The target is a site-specific integrase from Aliarcobacter butzleri.

Target sequence: MKKKKFTKIRENITEVEYQKLLIYLNGKEDLTTNTKNNLRKTFILLFFTGMRVNEVKQLKIKDINIIFEKEELIIVTHKTRKERKLFFSKEAIKQIKKHFVFDDNSKDEDFIITTKGNPLKTPNSSTFIAKVNSFIQEVLGHRYSSHSFRAE

Starting minibinder sequence: SRARELYRRGFEVAEEDRESARRLREELERDGSEPARLLAGALALWVVEGDRERFIEIVRLFYEEAQ

The predicted pose of the binder on its target:
Amino acid sequence: MKKKKFTKIRENITEVEYQKLLIYLNGKEDLTTNTKNNLRKTFILLFFTGMRVNEVKQLKIKDINIIFEKEELIIVTHKTRKERKLFFSKEAIKQIKKHFVFDDNSKDEDFIITTKGNPLKTPNSSTFIAKVNSFIQEVLGHRYSSHSFRAE
Amino acid sequence: SRARELYRRGFEVAEEDRESARRLREELERDGSEPARLLAGALALWVVEGDRERFIEIVRLFYEEAQ
């Protein structure tokens, strides 16, 4: 007997829920400073820009400088080599400038999302996406994921 | 509710100064409840980042969502 199960509908992240994620992240005692920084940067970019987690993970300092200068960025999906042009609002840029602090030694090829604070290394994509989704679900519940940041 | 009572203290401190906000944030760290945690986190928008208007906006949203 064939009956389609009604699947859980993803919720759109509200500003209250976004702030809750940041507040709970800042208070999380069992995460390293590097992991907290990675997740915080990711949540800011997901919320204000609508980027995908894998796109955020690929970002380097030079990309941030392009965003500040041009309010746009062209990204290339490594596997498909397709280009995606992203536009950044002035509010998104304001939030990135406020919360993304780069030291004087940062180089153009340094990753924003790093493994153990090493600017030359970025975490495995599947592992990082799972960590992002796990934290979102821990705070907001099973109906949420990184896709919840993008309006349908 | 108790959550809304805490958020009202946020509105009250918004009419004072940033030092009053810092003191309230320190007090809330001793409370341990979720509303106190959320209010303390919102106060950081003003106390740490200097954005009083965004603090007020977020506290209002927390208040409206609370029972």

All structures and effects on binding here are computed, not measured, and reflect how a structure prediction model judges the interface.

Problem: In the starting binder, Ile58 rests against the target's Glu15 and Gln19, and Phe62 against its Val16. What happens with Ile58 to Arg and Phe62 to Leu?

Solution: This variant is far inferior by the score, and the starting design remains the current lead. The binder can no longer be placed reliably on the target. Burying a charge at 58 or shrinking the ring at 62 could each be responsible.

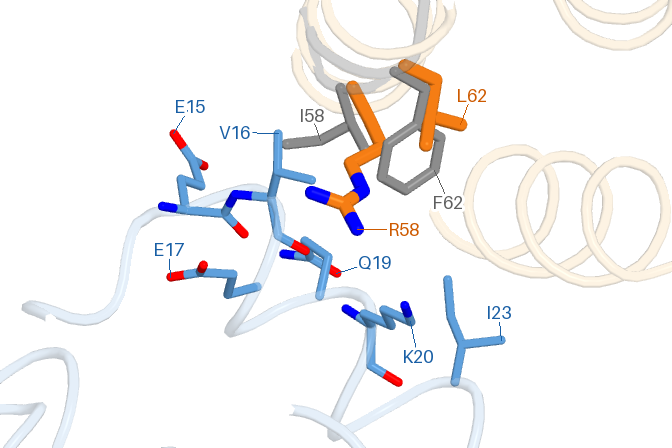
Ile58 to Arg and Phe62 to Leu, overlaid on the earlier pose near target Glu15, Val16 and Gln19, with old side chains gray, new ones orange and target residues blue. Dashes in these pictures mark polar contacts in a single prediction; the text goes by what most predictions agree on, which may be fewer bonds.

Problem: Binder Arg37 leans on target Tyr24, while binder Ile58 meets target Glu15 and Gln19. How does Arg37 to Asn with Ile58 to Trp fare?

Solution: By the score it is much inferior, with no dependable docking position. Asn may be too short to reach the tyrosine, and Trp may be too bulky for an isoleucine's place.

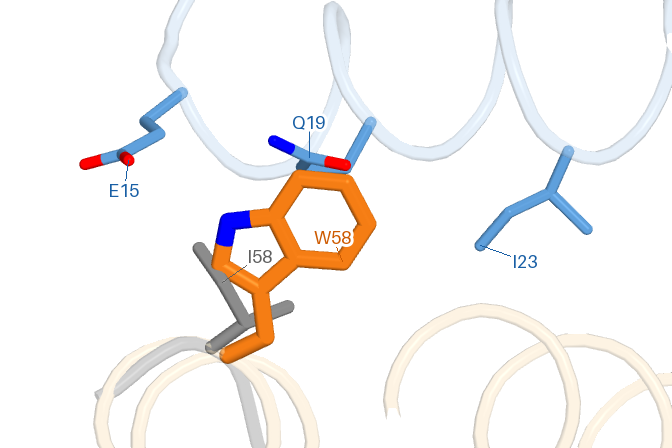
Ile58 to Trp, overlaid on the earlier pose near target Glu15, Gln19 and Ile23.

Problem: Binder Gly41 just grazes target Ile23, and binder Arg54 lies against target Glu15, forming a salt bridge. What follows from Gly41 to Phe and Arg54 to Tyr?

Solution: The pair is inferior by a wide margin, and the model is unsure where the binder sits. A ring in place of glycine could hold the helix away from the target, but this variant cannot separate that from the change at 54.

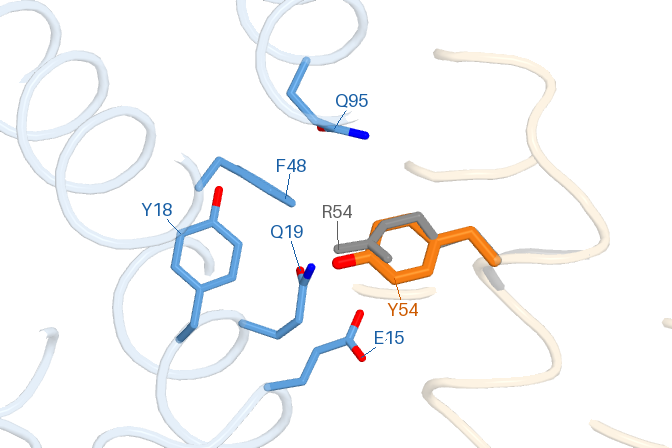
Arg54 to Tyr, overlaid on the earlier pose near target Glu15, Tyr18 and Gln19.

Problem: On the binder's third helix, Arg37 touches target Tyr24 and Glu49 makes a salt bridge with target Lys98. What about Arg37 to Gln and Glu49 to Leu?

Solution: The score rates this variant far inferior. Its placement is uncertain, perhaps because leucine cannot pair with the lysine's charge, or because glutamine covers less of the tyrosine.

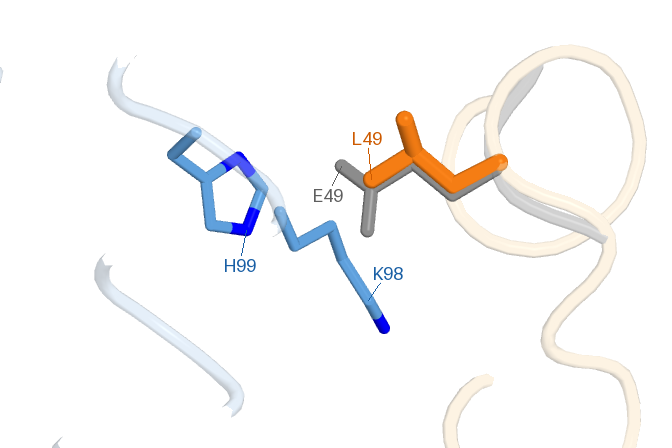
Glu49 to Leu, overlaid on the earlier pose near target Lys98 and His99.

Problem: Binder Leu45 brushes target Gln19, and Asp51, in a binder loop, has no consistent target contact. What do Leu45 to His and Asp51 to Tyr do?

Solution: They give an inferior variant by the score, again without a trustworthy pose. The old contacts are too slight to explain this, though either substitution might disturb the binder's own structure.

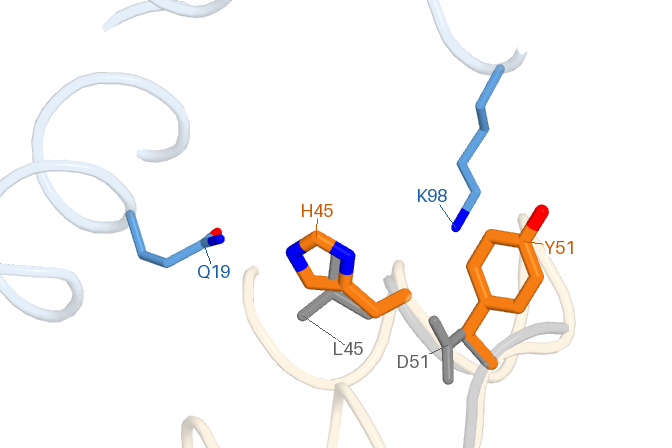
Leu45 to His and Asp51 to Tyr, overlaid on the earlier pose near target Gln19 and Lys98.

Problem: Leu61 and Phe62, on the binder's fourth helix, both press against target Val16. How does Leu61 to Phe with Phe62 to Tyr compare?

Solution: It is greatly inferior by the score, and no convincing complex emerges. Both side chains grow, so the patch around the valine may lack room for an extra ring or a buried hydroxyl.

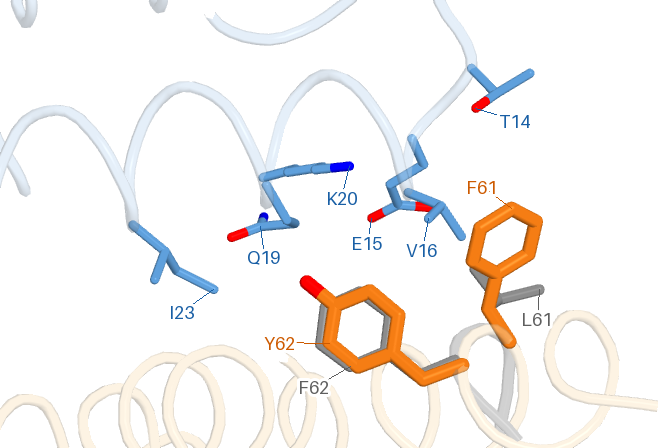
Leu61 to Phe and Phe62 to Tyr, overlaid on the earlier pose near target Glu15, Val16 and Gln19.

Problem: Binder Arg54 has its salt bridge with target Glu15, and binder Ile58 contacts target Glu15 and Gln19. What comes of Arg54 to Tyr and Ile58 to Val?

Solution: Far superior by the score, this variant becomes the current lead. Tyr54 gives up the salt bridge, hydrogen bonds to target Gln19 and lies against target Lys98. Val58 keeps only the Gln19 contact, and binder Phe62 now reaches Gln19 too. Binder Glu34 stops nestling against target Tyr24, and binder Leu61 leaves target Val16.

The smaller valine may let the helix settle around Gln19 while tyrosine supplies a polar partner, but neither substitution is isolated. Since Tyr54 appears here too, the earlier loss with Phe41 may stem from that ring or from keeping Ile58.

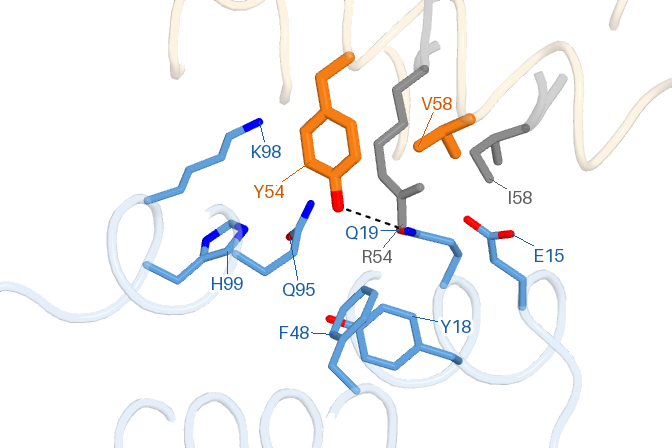
Arg54 to Tyr and Ile58 to Val, with target Glu15, Tyr18, Gln19 and Lys98.

Problem: In the current lead, Val58 touches target Gln19, and neighbouring Val59 has no regular target contact. What is the effect of Val58 to Leu and Val59 to Ala?

Solution: The result is inferior by the score. Leu58 still meets Gln19 and Ala59 stays off the target, while binder Glu34 and Leu61 gain close contact with target Lys20 and Val16, respectively. These contacts do not explain the decline. Leucine may fit less neatly, or alanine may weaken the binder's internal packing.

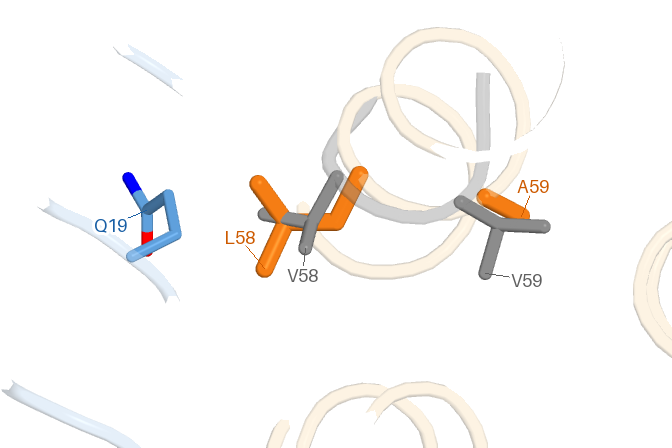
Val58 to Leu and Val59 to Ala, with target Gln19.

Problem: Glu65, near the end of the binder's fourth helix, sits against target Val16. How does Glu65 to Met fare?

Solution: This single substitution is far inferior by the score. Met65 still touches Val16, so the contact offers no explanation. The position may favor a charged side chain despite its hydrophobic neighbour.

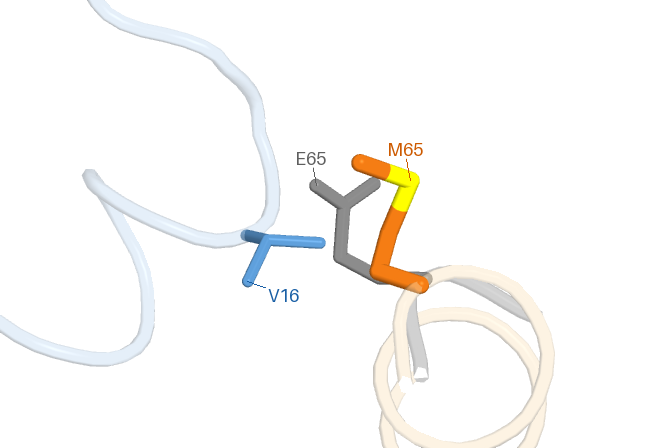
Glu65 to Met, with target Val16.

Problem: Binder Phe62 now spans target Val16, Gln19 and Ile23. What happens with Phe62 to Val?

Solution: By the score the variant is heavily inferior, and the binder loses its well-defined position. Here the effect belongs to one substitution. Valine is hydrophobic but probably too small to bridge these residues, and it is also less suited to a helix.

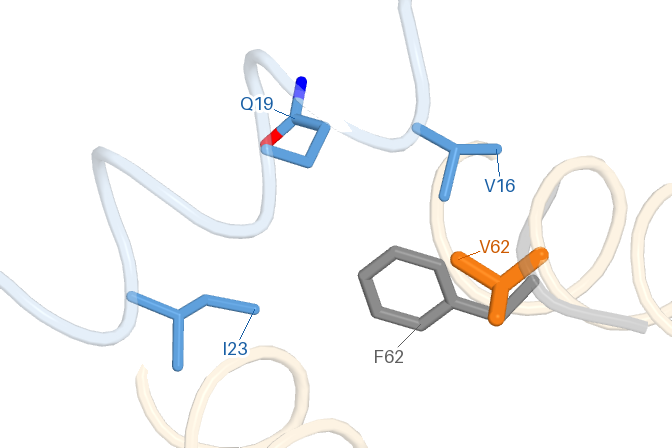
Phe62 to Val, overlaid on the earlier pose near target Val16, Gln19 and Ile23.

Problem: With binder Glu65 resting on target Val16, what does Glu65 to Asp do?

Solution: It proves superior by the score and is carried into the current lead. Asp65 keeps the Val16 contact and the negative charge on a shorter side chain. Taken with the methionine result, this suggests that a compact acidic group suits the position, though the contacts do not show why.

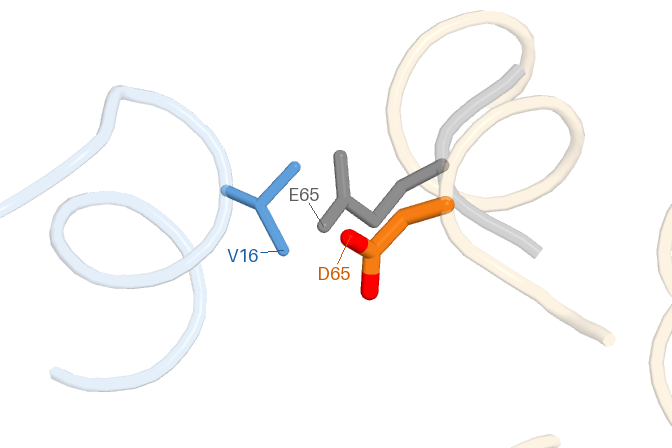
Glu65 to Asp, with target Val16.

Problem: Neither Glu29, in the binder's second helix, nor Leu43, in its third, has a lasting target contact. What follows from Glu29 to Lys and Leu43 to Ala?

Solution: The score finds this variant superior, so both substitutions join the current lead. Neither new residue engages the target. The gain is presumably indirect, perhaps through surface charge or the fit between the binder's helices, and cannot be assigned to either alone.

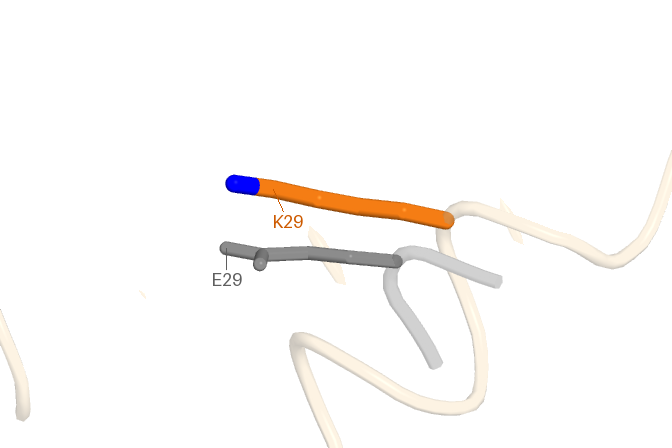
Glu29 to Lys, with no target residue near enough to be drawn.

Problem: Glu16, in the binder's first helix, and Gly32, in a binder loop, have no steady hold on the target. What about Glu16 to Arg and Gly32 to Val?

Solution: This variant is far inferior by the score, and its docking becomes unreliable. Glycine can adopt backbone angles that valine cannot, so a strained loop is one possibility. The charge reversal at 16 is not excluded by this variant alone.

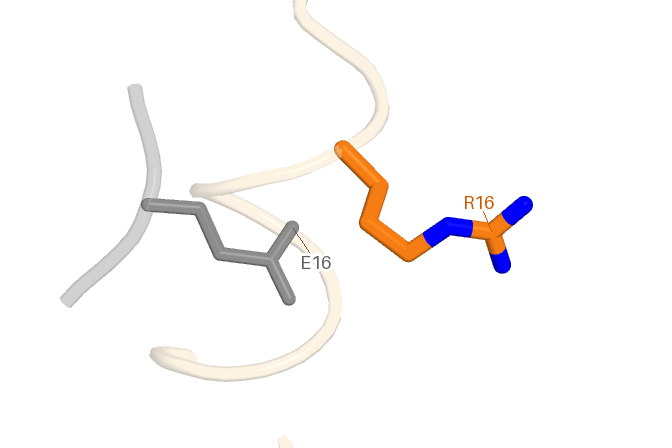
Glu16 to Arg, overlaid on the earlier pose, with no target residue near enough to be drawn.

Problem: Phe11, in the binder's first helix, makes no sustained target contact. How does Phe11 to Leu compare?

Solution: The two designs are about level by the score, and the current lead stays. Leu11 also remains off the target, and either hydrophobic side chain seems to serve here.

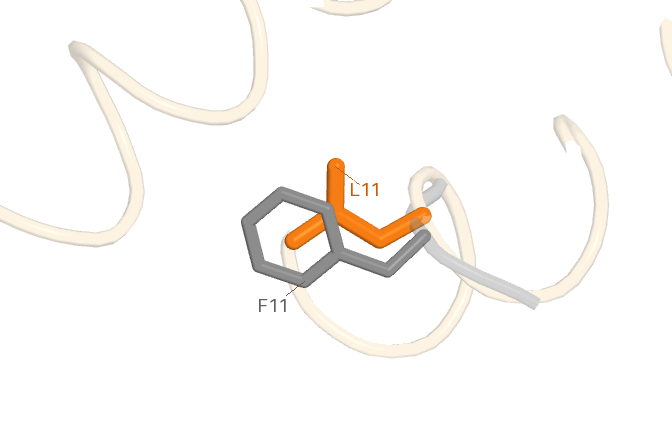
Phe11 to Leu, with no target residue near enough to be drawn.

Problem: Binder Arg8 and Gly32 both lack a regular partner on the target. What comes of Arg8 to Ala and Gly32 to Val?

Solution: The variant is inferior by the score, and by a large margin. Neither new residue meets the target, yet binder Val58 loses target Gln19 and binder Phe62 loses target Ile23. Val32 is common to this variant and the earlier one with Arg16, which suggests that an altered loop shifts the helices forming the interface.

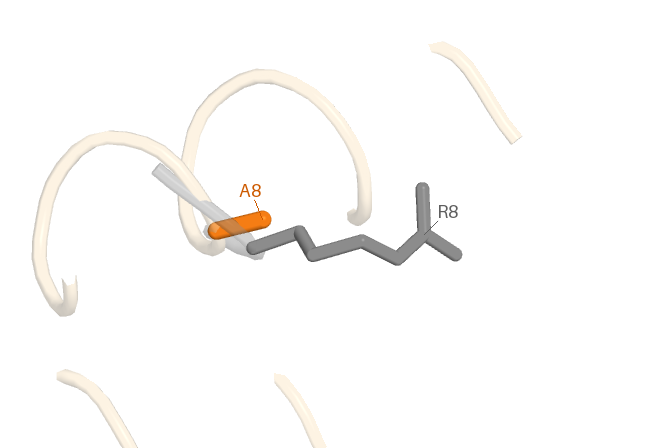
Arg8 to Ala, with no target residue near enough to be drawn.

Problem: Binder Glu34 forms a salt bridge with target Lys20 and a hydrogen bond with target Tyr24. Binder Tyr54 lies against target Gln19 and hydrogen bonds to it. What do Glu34 to Ile and Tyr54 to Leu do?

Solution: Together they are far inferior by the score, leaving no credible pose. Neither new side chain can form hydrogen bonds, so the variant probably loses polar anchors on two helices at once.

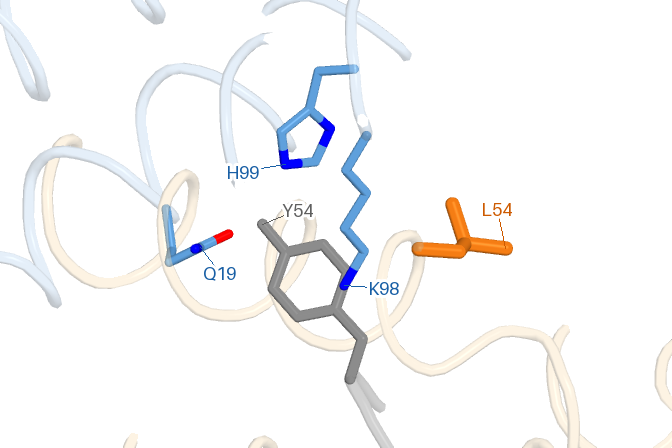
Tyr54 to Leu, overlaid on the earlier pose near target Gln19, Lys98 and His99.

Problem: Binder Phe11 and Glu16 both stay clear of the target. What is the effect of Phe11 to Leu with Glu16 to Arg?

Solution: The score is essentially unchanged, and neither substitution is kept. Both positions remain outside the interface. Since Arg16 is tolerated here, Val32 becomes the likelier cause of the loss when those two are combined.

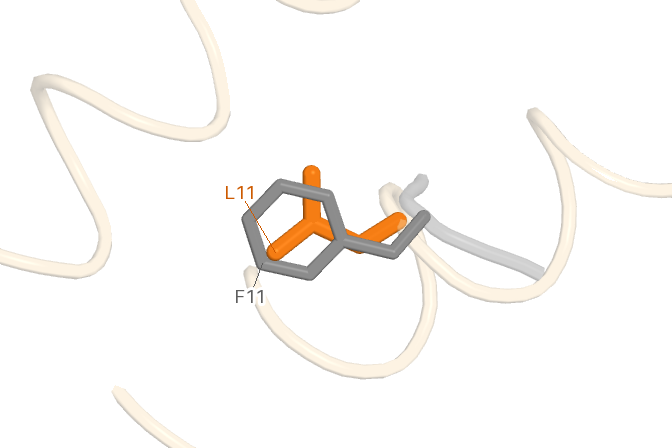
Phe11 to Leu, with no target residue near enough to be drawn.

Problem: Binder Glu34 pairs with target Lys20 and Tyr24, and binder Phe62 covers target Val16, Gln19 and Ile23. How does Glu34 to Ile with Phe62 to Gln fare?

Solution: Far inferior by the score, the variant has no settled place on the target. It puts a hydrophobic group at a polar site and a polar group at a largely hydrophobic one, and either mismatch could suffice.

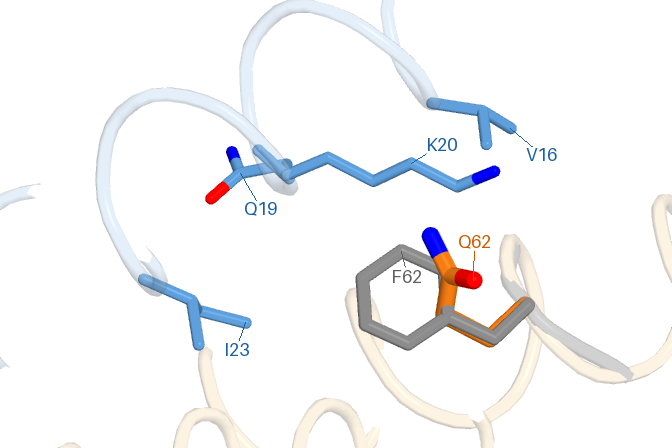
Phe62 to Gln, overlaid on the earlier pose near target Val16, Gln19 and Ile23.

Problem: Binder Leu38 nestles among target Lys20, Ile23 and Tyr24, next to binder Glu34 and its bonds to Lys20 and Tyr24. What happens with Glu34 to Arg and Leu38 to Glu?

Solution: The score marks this variant as much inferior, and the model cannot dock it with confidence. Arg34 would face a lysine of like charge, while Glu38 would bury an acid where leucine fits. Their shares of the loss are unknown.

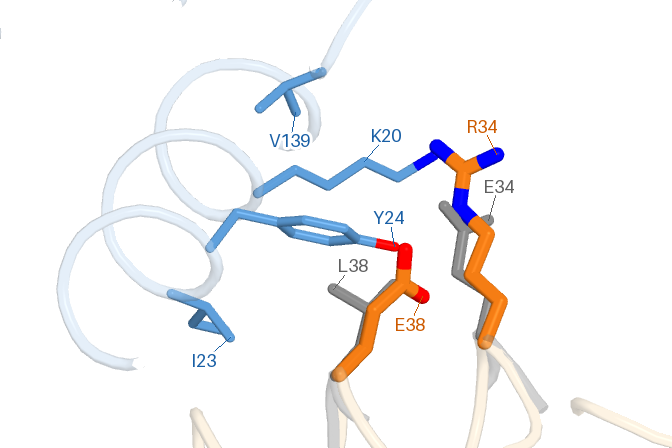
Glu34 to Arg and Leu38 to Glu, overlaid on the earlier pose near target Lys20, Ile23 and Tyr24.

The best design overall carries Glu29 to Lys, Leu43 to Ala, Arg54 to Tyr, Ile58 to Val and Glu65 to Asp. It is far superior to the start by the score, and its interface is predicted with confidence.

Final sequence: SRARELYRRGFEVAEEDRESARRLREELKRDGSEPARLLAGAAALWVVEGDREYFIEVVRLFYEDAQ

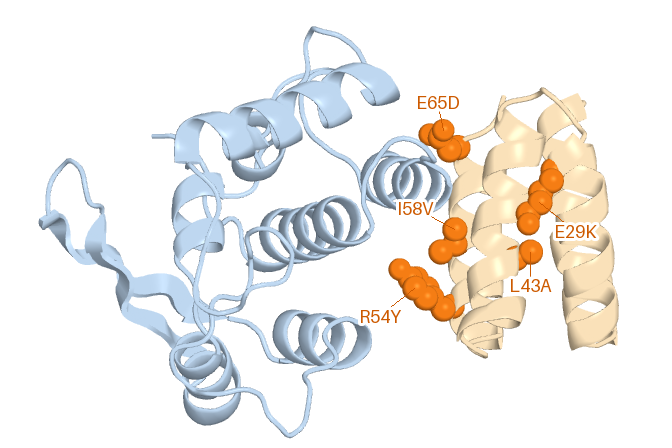
The whole final complex, with the target pale blue, the binder pale orange and side chains that differ from the start as orange spheres.

The predictions favor a binder whose third and fourth helices cover the target's helical stretch from Glu15 to Tyr24. On the third helix, acidic Glu34 pairs with target Lys20 and Tyr24, hydrophobic Leu38 fits among those two and Ile23, and long Arg37 rests on Tyr24. In the following loop, binder Asp51 forms a salt bridge with target Lys98.

On the fourth helix, the predictions favor Tyr54 to hydrogen bond with target Gln19, small Val58 beside it, and the Phe62 ring across target Val16, Gln19 and Ile23. Binder Leu61 lies against target Glu15, and short, acidic Asp65 against target Val16. Binder Glu57 remains near the like charge of target Glu15, and no variant tests it.

The clearest things to avoid, each shown by a single substitution, are valine at binder position 62 and methionine at 65. Paired substitutions also argue, less directly, against bulk at 41 and 58, losing the acid at 34, placing a charge at 38, and replacing the loop's Gly32 with valine.